Fitting a nanobody to a helical site on a TolC family protein

How does a binder hold a surface that is partly greasy and partly charged? On this TolC family protein from Christiangramia, the site lies mostly along helices where leucines, a valine and a phenylalanine mingle with glutamates and basic residues. Covering the nonpolar groups is favorable, but burying a charge without a partner is costly.

Target sequence: MKLKLILLSIFLCFCTDLSSQKKLNRPSGIVGIKSIDSIVAQSFDLYDLLFDYETRIKEGELLCPEDICEVEKIFLNSENIIQEAIAAKVHFKKKNVITRTQATIHLEKAKRAVYYSRTASEKILLAQNVNYE

Starting nanobody: QVQLAESGGGLVQAGGSLRLSCAASGRTDLVLFMGWFRQAPGKERDFVAGIFWLSGSTYYADSVKGRFTITRDNYKNTLYLQMDSLKPEDTAVYYCKGSYRDEARGRFSPVWGQGTLVTVSS

Here is the predicted structure of the unmutated complex.
Amino acid sequence: MKLKLILLSIFLCFCTDLSSQKKLNRPSGIVGIKSIDSIVAQSFDLYDLLFDYETRIKEGELLCPEDICEVEKIFLNSENIIQEAIAAKVHFKKKNVITRTQATIHLEKAKRAVYYSRTASEKILLAQNVNYE
Amino acid sequence: QVQLAESGGGLVQAGGSLRLSCAASGRTDLVLFMGWFRQAPGKERDFVAGIFWLSGSTYYADSVKGRFTITRDNYKNTLYLQMDSLKPEDTAVYYCKGSYRDEARGRFSPVWGQGTLVTVSS
């Protein structure tokens, strides 16, 4: 039964990986606006952790309860960061055009990372809900 | 903290439809996931469909995609499973499961309903 959960989790993640194998990369440099740079850093810190979990699952590793707890935190934090990223334009709307363009580009990359992280963490947690009682 | 009550099971002819309901009560603000599972005689309990409460994302087992639809009523805290084009192999006890944020344990905890029988005759 536990082996079936792990195999199903691997299968679900493998199917996802076939459609999204290319790793998202952090933007080069920083914008210089603390709130934006914080959103970007947090976004990619969560994404990098989740990407590592997905890679480990794809390679056959069994996640322990502590790993599942961390995936739960990634899910919840992704929701919070998504809300911060949606509201973030206020932090750079009065900056010059070069800075606003950089902030927009970095913020959109951050949004892609956290939206991916929310979906991927849901799929891992779904596998947990399917087989754990 | 959270309680689940299923309803809507019964006997139906192949090709027919049923709608299952799962009402959540108690600390429903803590619910993060709700889903349907089923257990046919002599088989293990299998995932059918689920929804993540915060995102609204839905997930389906391959065997039910296109035939079953999961929906929710956030006002009533009720999960629905619309089952169309039913087949004899859909015969099972259907269970509602929730996962909620268990503040005392600092993790997610499961809760299950009692189950409702669905019988599809040929």

Numbering runs sequentially along each chain, with no antibody scheme. All structures and outcomes here are computed predictions, not measurements. Each candidate is compared with the parent sequence, the best design so far, and every replacement is in the binder.

Problem. Give a verdict on L54E in CDR2: tighter, looser or the same predicted binding?

Solution. Looser. L54 rests against target E79, and with glutamate there the binder finds no reliable placement. Repulsion between two acids is a likely cause.

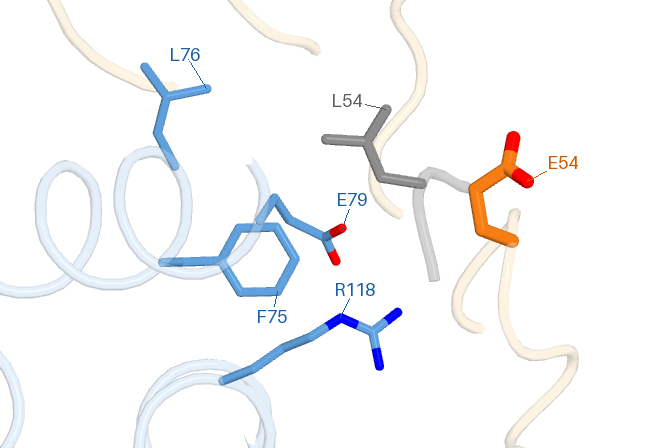
L54E near target F75, L76, E79 and R118, with the old side chain gray, the new one orange and target residues blue. The close-ups each come from a single predicted structure, whose polar contacts are dashed; the text follows the consensus of the predictions, so the two can differ.

Problem. Do S57G in CDR2 and R101H in CDR3 make the modelled binder stickier?

Solution. No, about equally sticky. S57 hydrogen-bonds to target E122, which glycine only grazes. R101 brushes target L76, and histidine makes no lasting contact. The serine's bond seems dispensable, perhaps because binder S55 and Y59 also bond to E122. The parent stays.

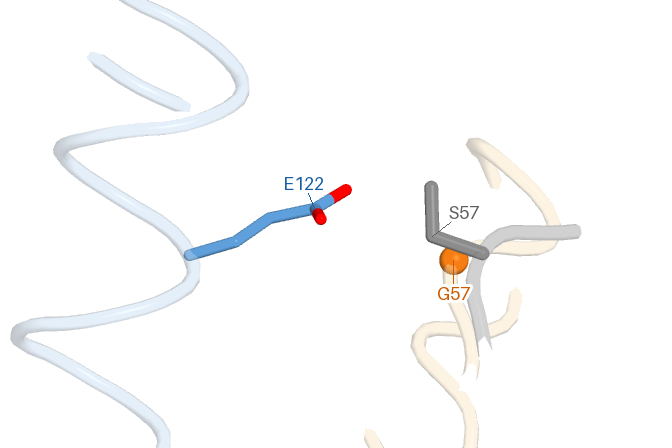
S57G beside target E122.

Problem. With Y59F in CDR2, is the binder predicted to hold more firmly?

Solution. No, less firmly. Y59 lies against target E122, K123 and L126 and hydrogen-bonds to E122. Phenylalanine removes only the hydroxyl, yet the placement becomes uncertain, suggesting that this bond matters.

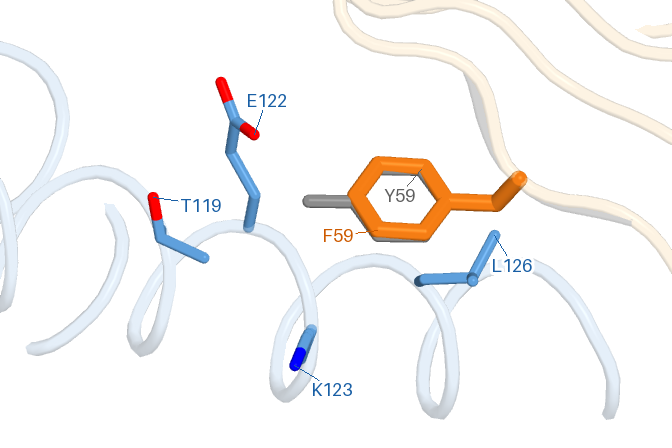
Y59F laid onto the parent's pose, with target T119, E122, K123 and L126.

Problem. What is the prediction for L32K in CDR1 with R101A in CDR3: tighter, looser or the same?

Solution. Tighter. L32 has no steady contact, whereas lysine reaches target L76, plausibly using its long hydrocarbon stem. Alanine gives up R101's faint touch on L76. Binder F108 also gains target F75, while Y59 loses its close fit against E122 but keeps the hydrogen bond. The pair shares the credit and enters the parent sequence.

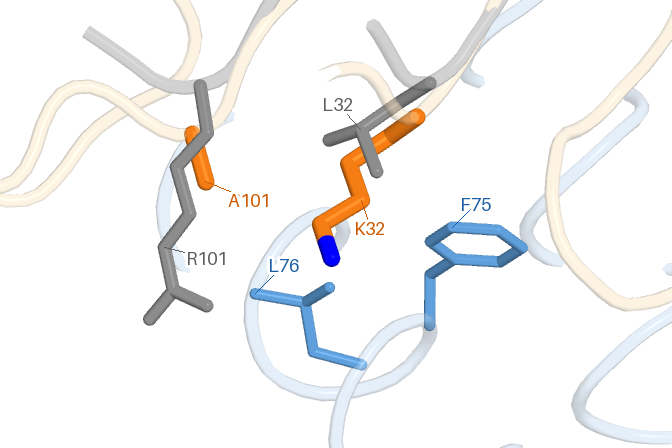
L32K and R101A with target F75 and L76.

Problem. Should we expect a stickier binder from Y59G in CDR2 with S99V in CDR3?

Solution. No, far less sticky, with no dependable binding position. Glycine removes Y59's bond to target E122 and its cover over K123 and L126. Valine cannot make S99's hydrogen bond to target N129. Y59F makes the tyrosine a suspect, but the two losses are not separated.

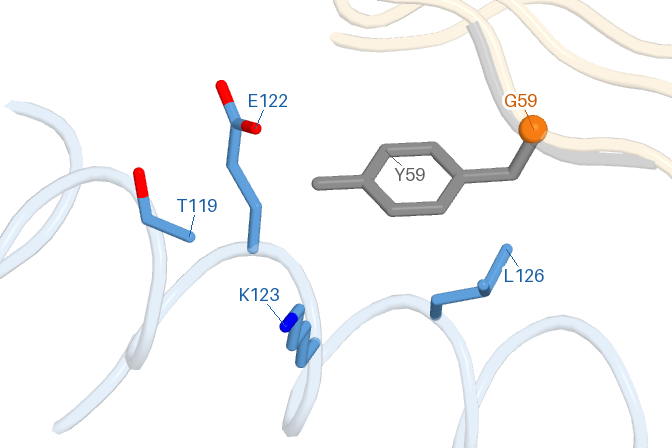
Y59G laid onto the parent's pose, with target T119, E122, K123 and L126.

Problem. Given F33L in CDR1 and F52Q in CDR2, does the modelled hold become firmer?

Solution. No, much less firm. F33 meets target L126 and N129, and F52 spans F75, E122, L125 and L126. The candidate has no well-defined pose, perhaps because a smaller leucine and a polar glutamine cover this largely nonpolar patch poorly.

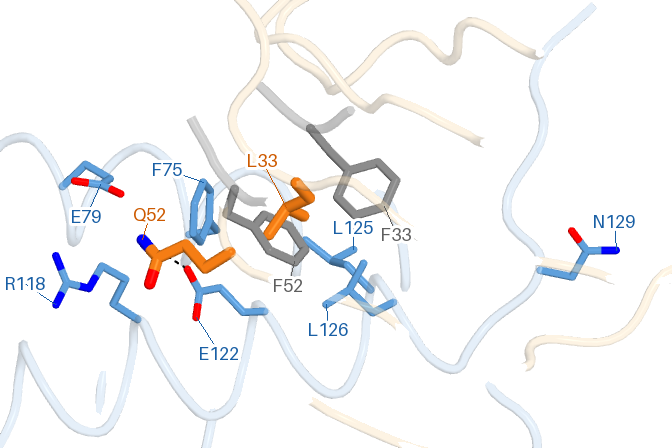
F52Q and F33L among target F75, E122, L125, L126 and N129.

Problem. Judge R107Y in CDR3: is predicted binding tighter, looser or unchanged?

Solution. Much looser. R107 only skims target C69 and E72, yet with tyrosine the docking becomes unreliable. Such light contacts hardly explain the drop, though losing a positive charge near E72 may contribute.

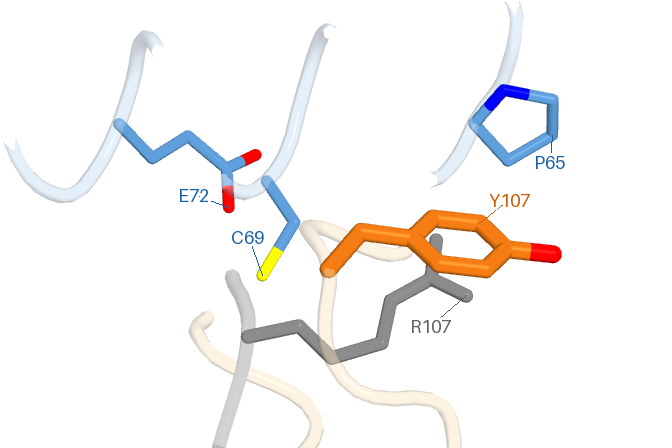
R107Y near target P65, C69 and E72.

Problem. Does F52D in CDR2, with R107S and F108Y in CDR3, add predicted stickiness?

Solution. No, it is far less sticky, and no clear pose emerges. Aspartate puts an acid where F52 meets target F75 and E122, and serine removes the charge near E72. F108, which lies on target E72, F75 and L76 and bonds to E72 through its backbone, acquires a hydroxyl. Any of these could hurt.

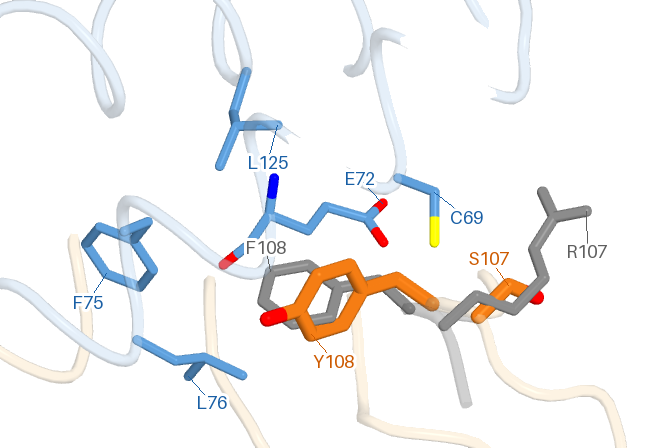
F108Y and R107S laid onto the parent's pose, with target C69, E72, F75, L76 and L125.

Problem. Suppose we take F33S in CDR1 with F52I and Y59F in CDR2. Is a firmer hold expected?

Solution. No, a much weaker one, without a trustworthy placement. Two rings touching target L126 give way to smaller side chains, and Y59's bond to E122 becomes impossible. Isoleucine keeps position 52 nonpolar, but cannot be judged in this company.

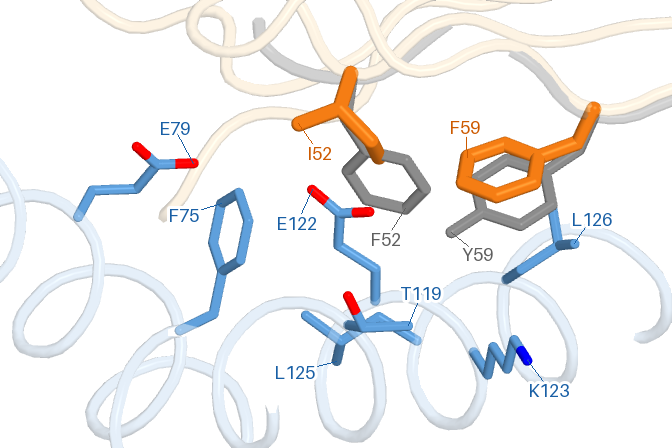
Y59F and F52I laid onto the parent's pose, with target F75, E122, K123, L125 and L126.

Problem. Call F108L in CDR3: tighter, looser or the same in the prediction?

Solution. Tighter. Leucine keeps the backbone hydrogen bond to target E72 and the contacts with E72 and L76, but lets go of F75. Binder K32 now reaches F75 and forms a salt bridge with target E79, and R107 settles against C69, although F52 loses L125 and L126. The smaller side chain may let its neighbors seat better. F108L joins the parent.

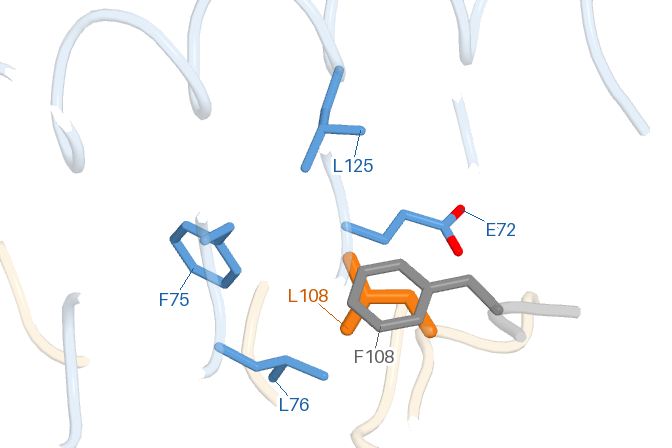
F108L with target E72, F75, L76 and L125.

Problem. Is the modelled binder stickier with K32L in CDR1 and L108F in CDR3?

Solution. No, far less sticky, and its position is uncertain. Leucine cannot make K32's salt bridge to target E79, and the bulkier ring returns where L108 meets E72 and L76. This candidate is the starting design plus R101A, so that replacement alone seems not to explain the gains.

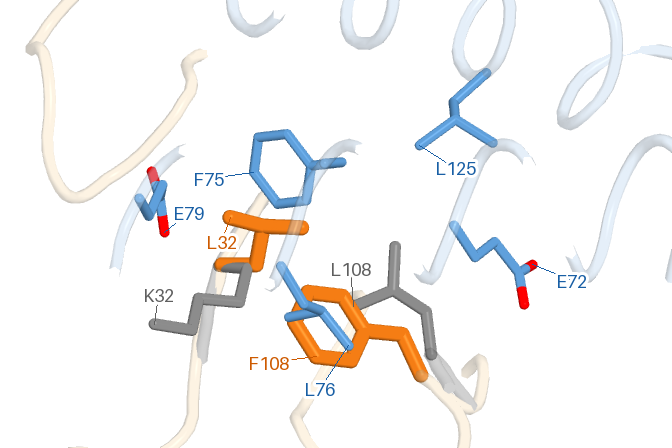
L108F and K32L laid onto the parent's pose, with target E72, F75, L76, E79 and L125.

Problem. With S99L in CDR3, is the predicted grip firmer?

Solution. No, about as firm as before. In this parent S99 no longer has a steady contact, and leucine merely brushes target N129. Little seems to be lost or gained, and the parent stays.

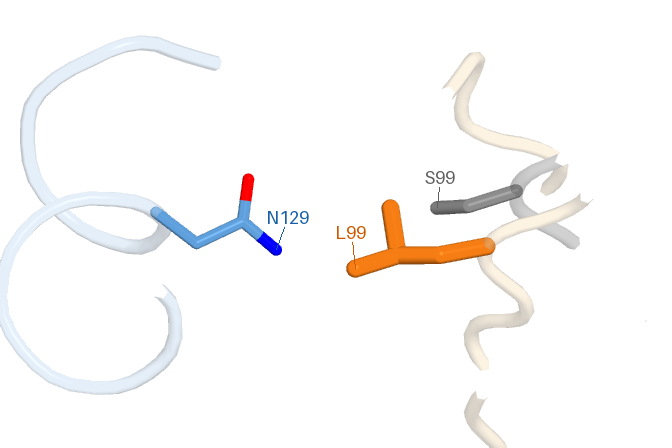
S99L beside target N129.

Problem. Weigh F52Y in CDR2 with L108I in CDR3: tighter, looser or equal predicted binding?

Solution. Much looser, with no convincing pose. Tyrosine adds a hydroxyl to the ring touching target F75 and E122. Isoleucine branches closer to the backbone, which at L108 bonds to target E72. Both changes look mild, so at least one position may demand a precise shape.

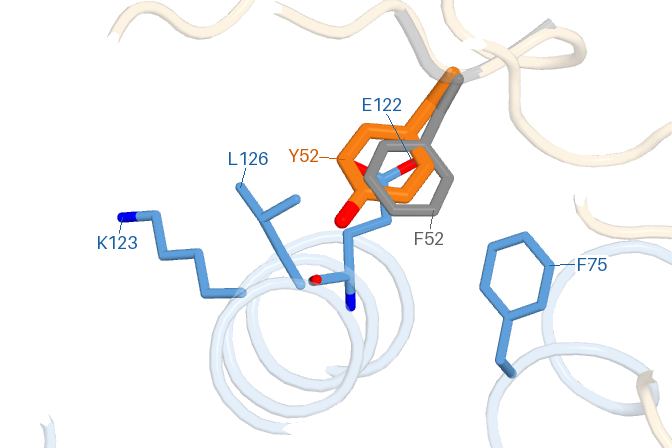
F52Y laid onto the parent's pose, with target F75, E122, K123 and L126.

Problem. Do F52R, L54Y and Y59W, all in CDR2, give a stickier binder in the model?

Solution. No, a far less sticky one that finds no secure position. Arginine could pair with target E122, but brings charge beside F75. Tyrosine adds bulk by target E79, and tryptophan lacks the hydroxyl that bonds to E122. Crowding is plausible, though no single cause is isolated.

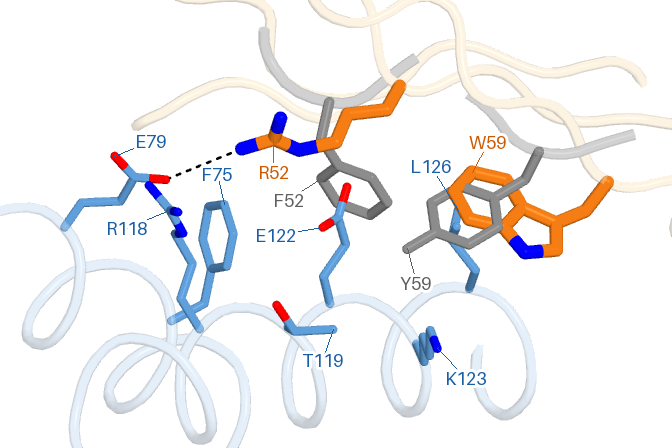
F52R and Y59W with target F75, E79, R118, E122, K123 and L126.

Problem. If we choose L54G in CDR2 with S99L and S109V in CDR3, is the computed hold firmer?

Solution. Yes, firmer. L54's contact with target E79 shrinks to glycine's light touch on E79 and R118. L99 grazes target V130, and position 109 has no steady contact before or after. These contacts do not explain the gain. S99L alone changes little, which hints at the other two, perhaps through loop shape. All three enter the parent.

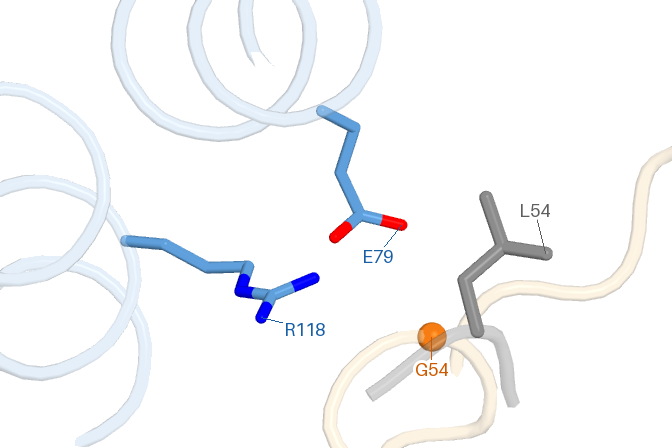
L54G with target E79 and R118.

Problem. Decide on F33N in CDR1 with G54P in CDR2: is predicted binding tighter, looser or the same?

Solution. Much looser, and the placement is unreliable. Polar asparagine replaces a ring lying on target L126 and V130. Proline restricts the backbone where glycine skims target E79 and R118. Either could unseat the binder.

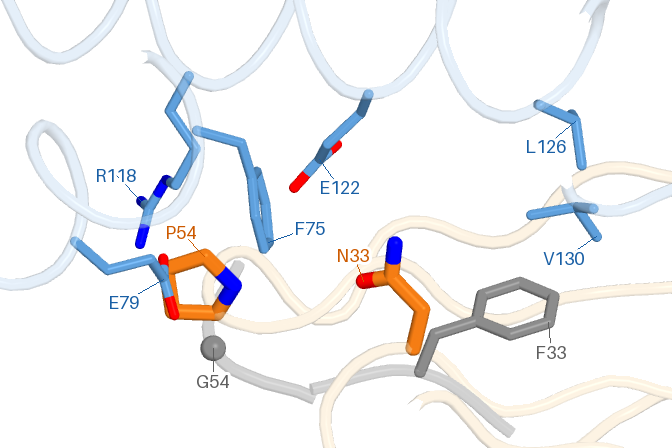
F33N and G54P laid onto the parent's pose, with target E79, R118, E122, L126 and V130.

Problem. Are K32L in CDR1 and S55T in CDR2 predicted to make the binder stickier?

Solution. No, far less sticky, and the binder adopts a different pose. Position 32 leaves target F75, L76 and the E79 salt bridge for L126 and N129. Position 55 abandons target R118 and its hydrogen bond to E122, touching and bonding to E72 instead. The original contacts may help fix the orientation, though the two effects are not separated.

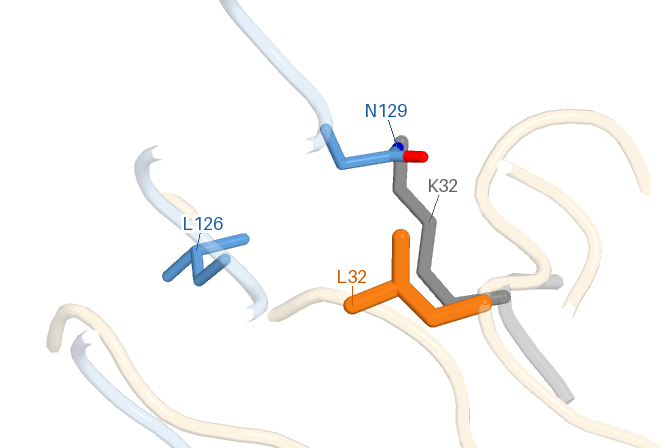
K32L with target L126 and N129, the parent laid onto the new pose.

The best design carries L32K, L54G, S99L, R101A, F108L and S109V. It is predicted to bind far better than the start, with a confidently modelled interface.

Final nanobody: QVQLAESGGGLVQAGGSLRLSCAASGRTDLVKFMGWFRQAPGKERDFVAGIFWGSGSTYYADSVKGRFTITRDNYKNTLYLQMDSLKPEDTAVYYCKGLYADEARGRLVPVWGQGTLVTVSS

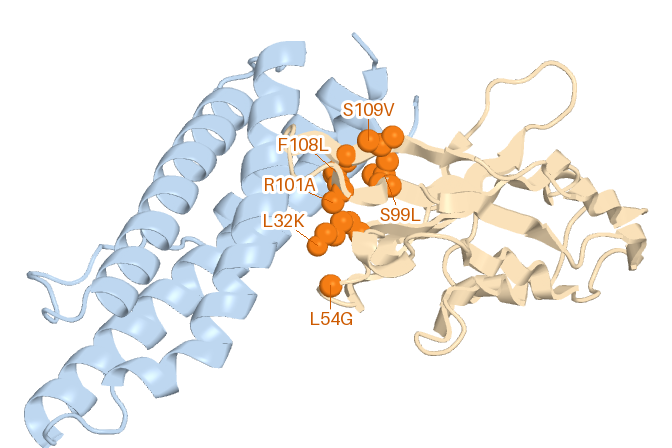
The final complex, with the target pale blue, the binder pale orange and side chains that differ from the start as orange spheres.

What, then, does this target want? The predictions favor nonpolar cover with well-placed polar partners. On one helical stretch, binder K32 lies over target F75 and L76 and pairs with E79, L108 fits there better than phenylalanine, and R107 supplies a positive charge for E72. On the other, binder F33, F37 and F47 cover target L126 and V130, while S55 and Y59 offer hydroxyls to E122 and K97 bonds to the backbone of N129 and V130. Binder F52 bridges the two stretches, touching F75 and E122.

The predictions argue against an acid at binder position 54, removing the hydroxyl of Y59, or exchanging R107 for tyrosine. They also favor keeping F33, F52 and K32, although those are lost only alongside other replacements. Positions 57, 99 and 101 appear more forgiving.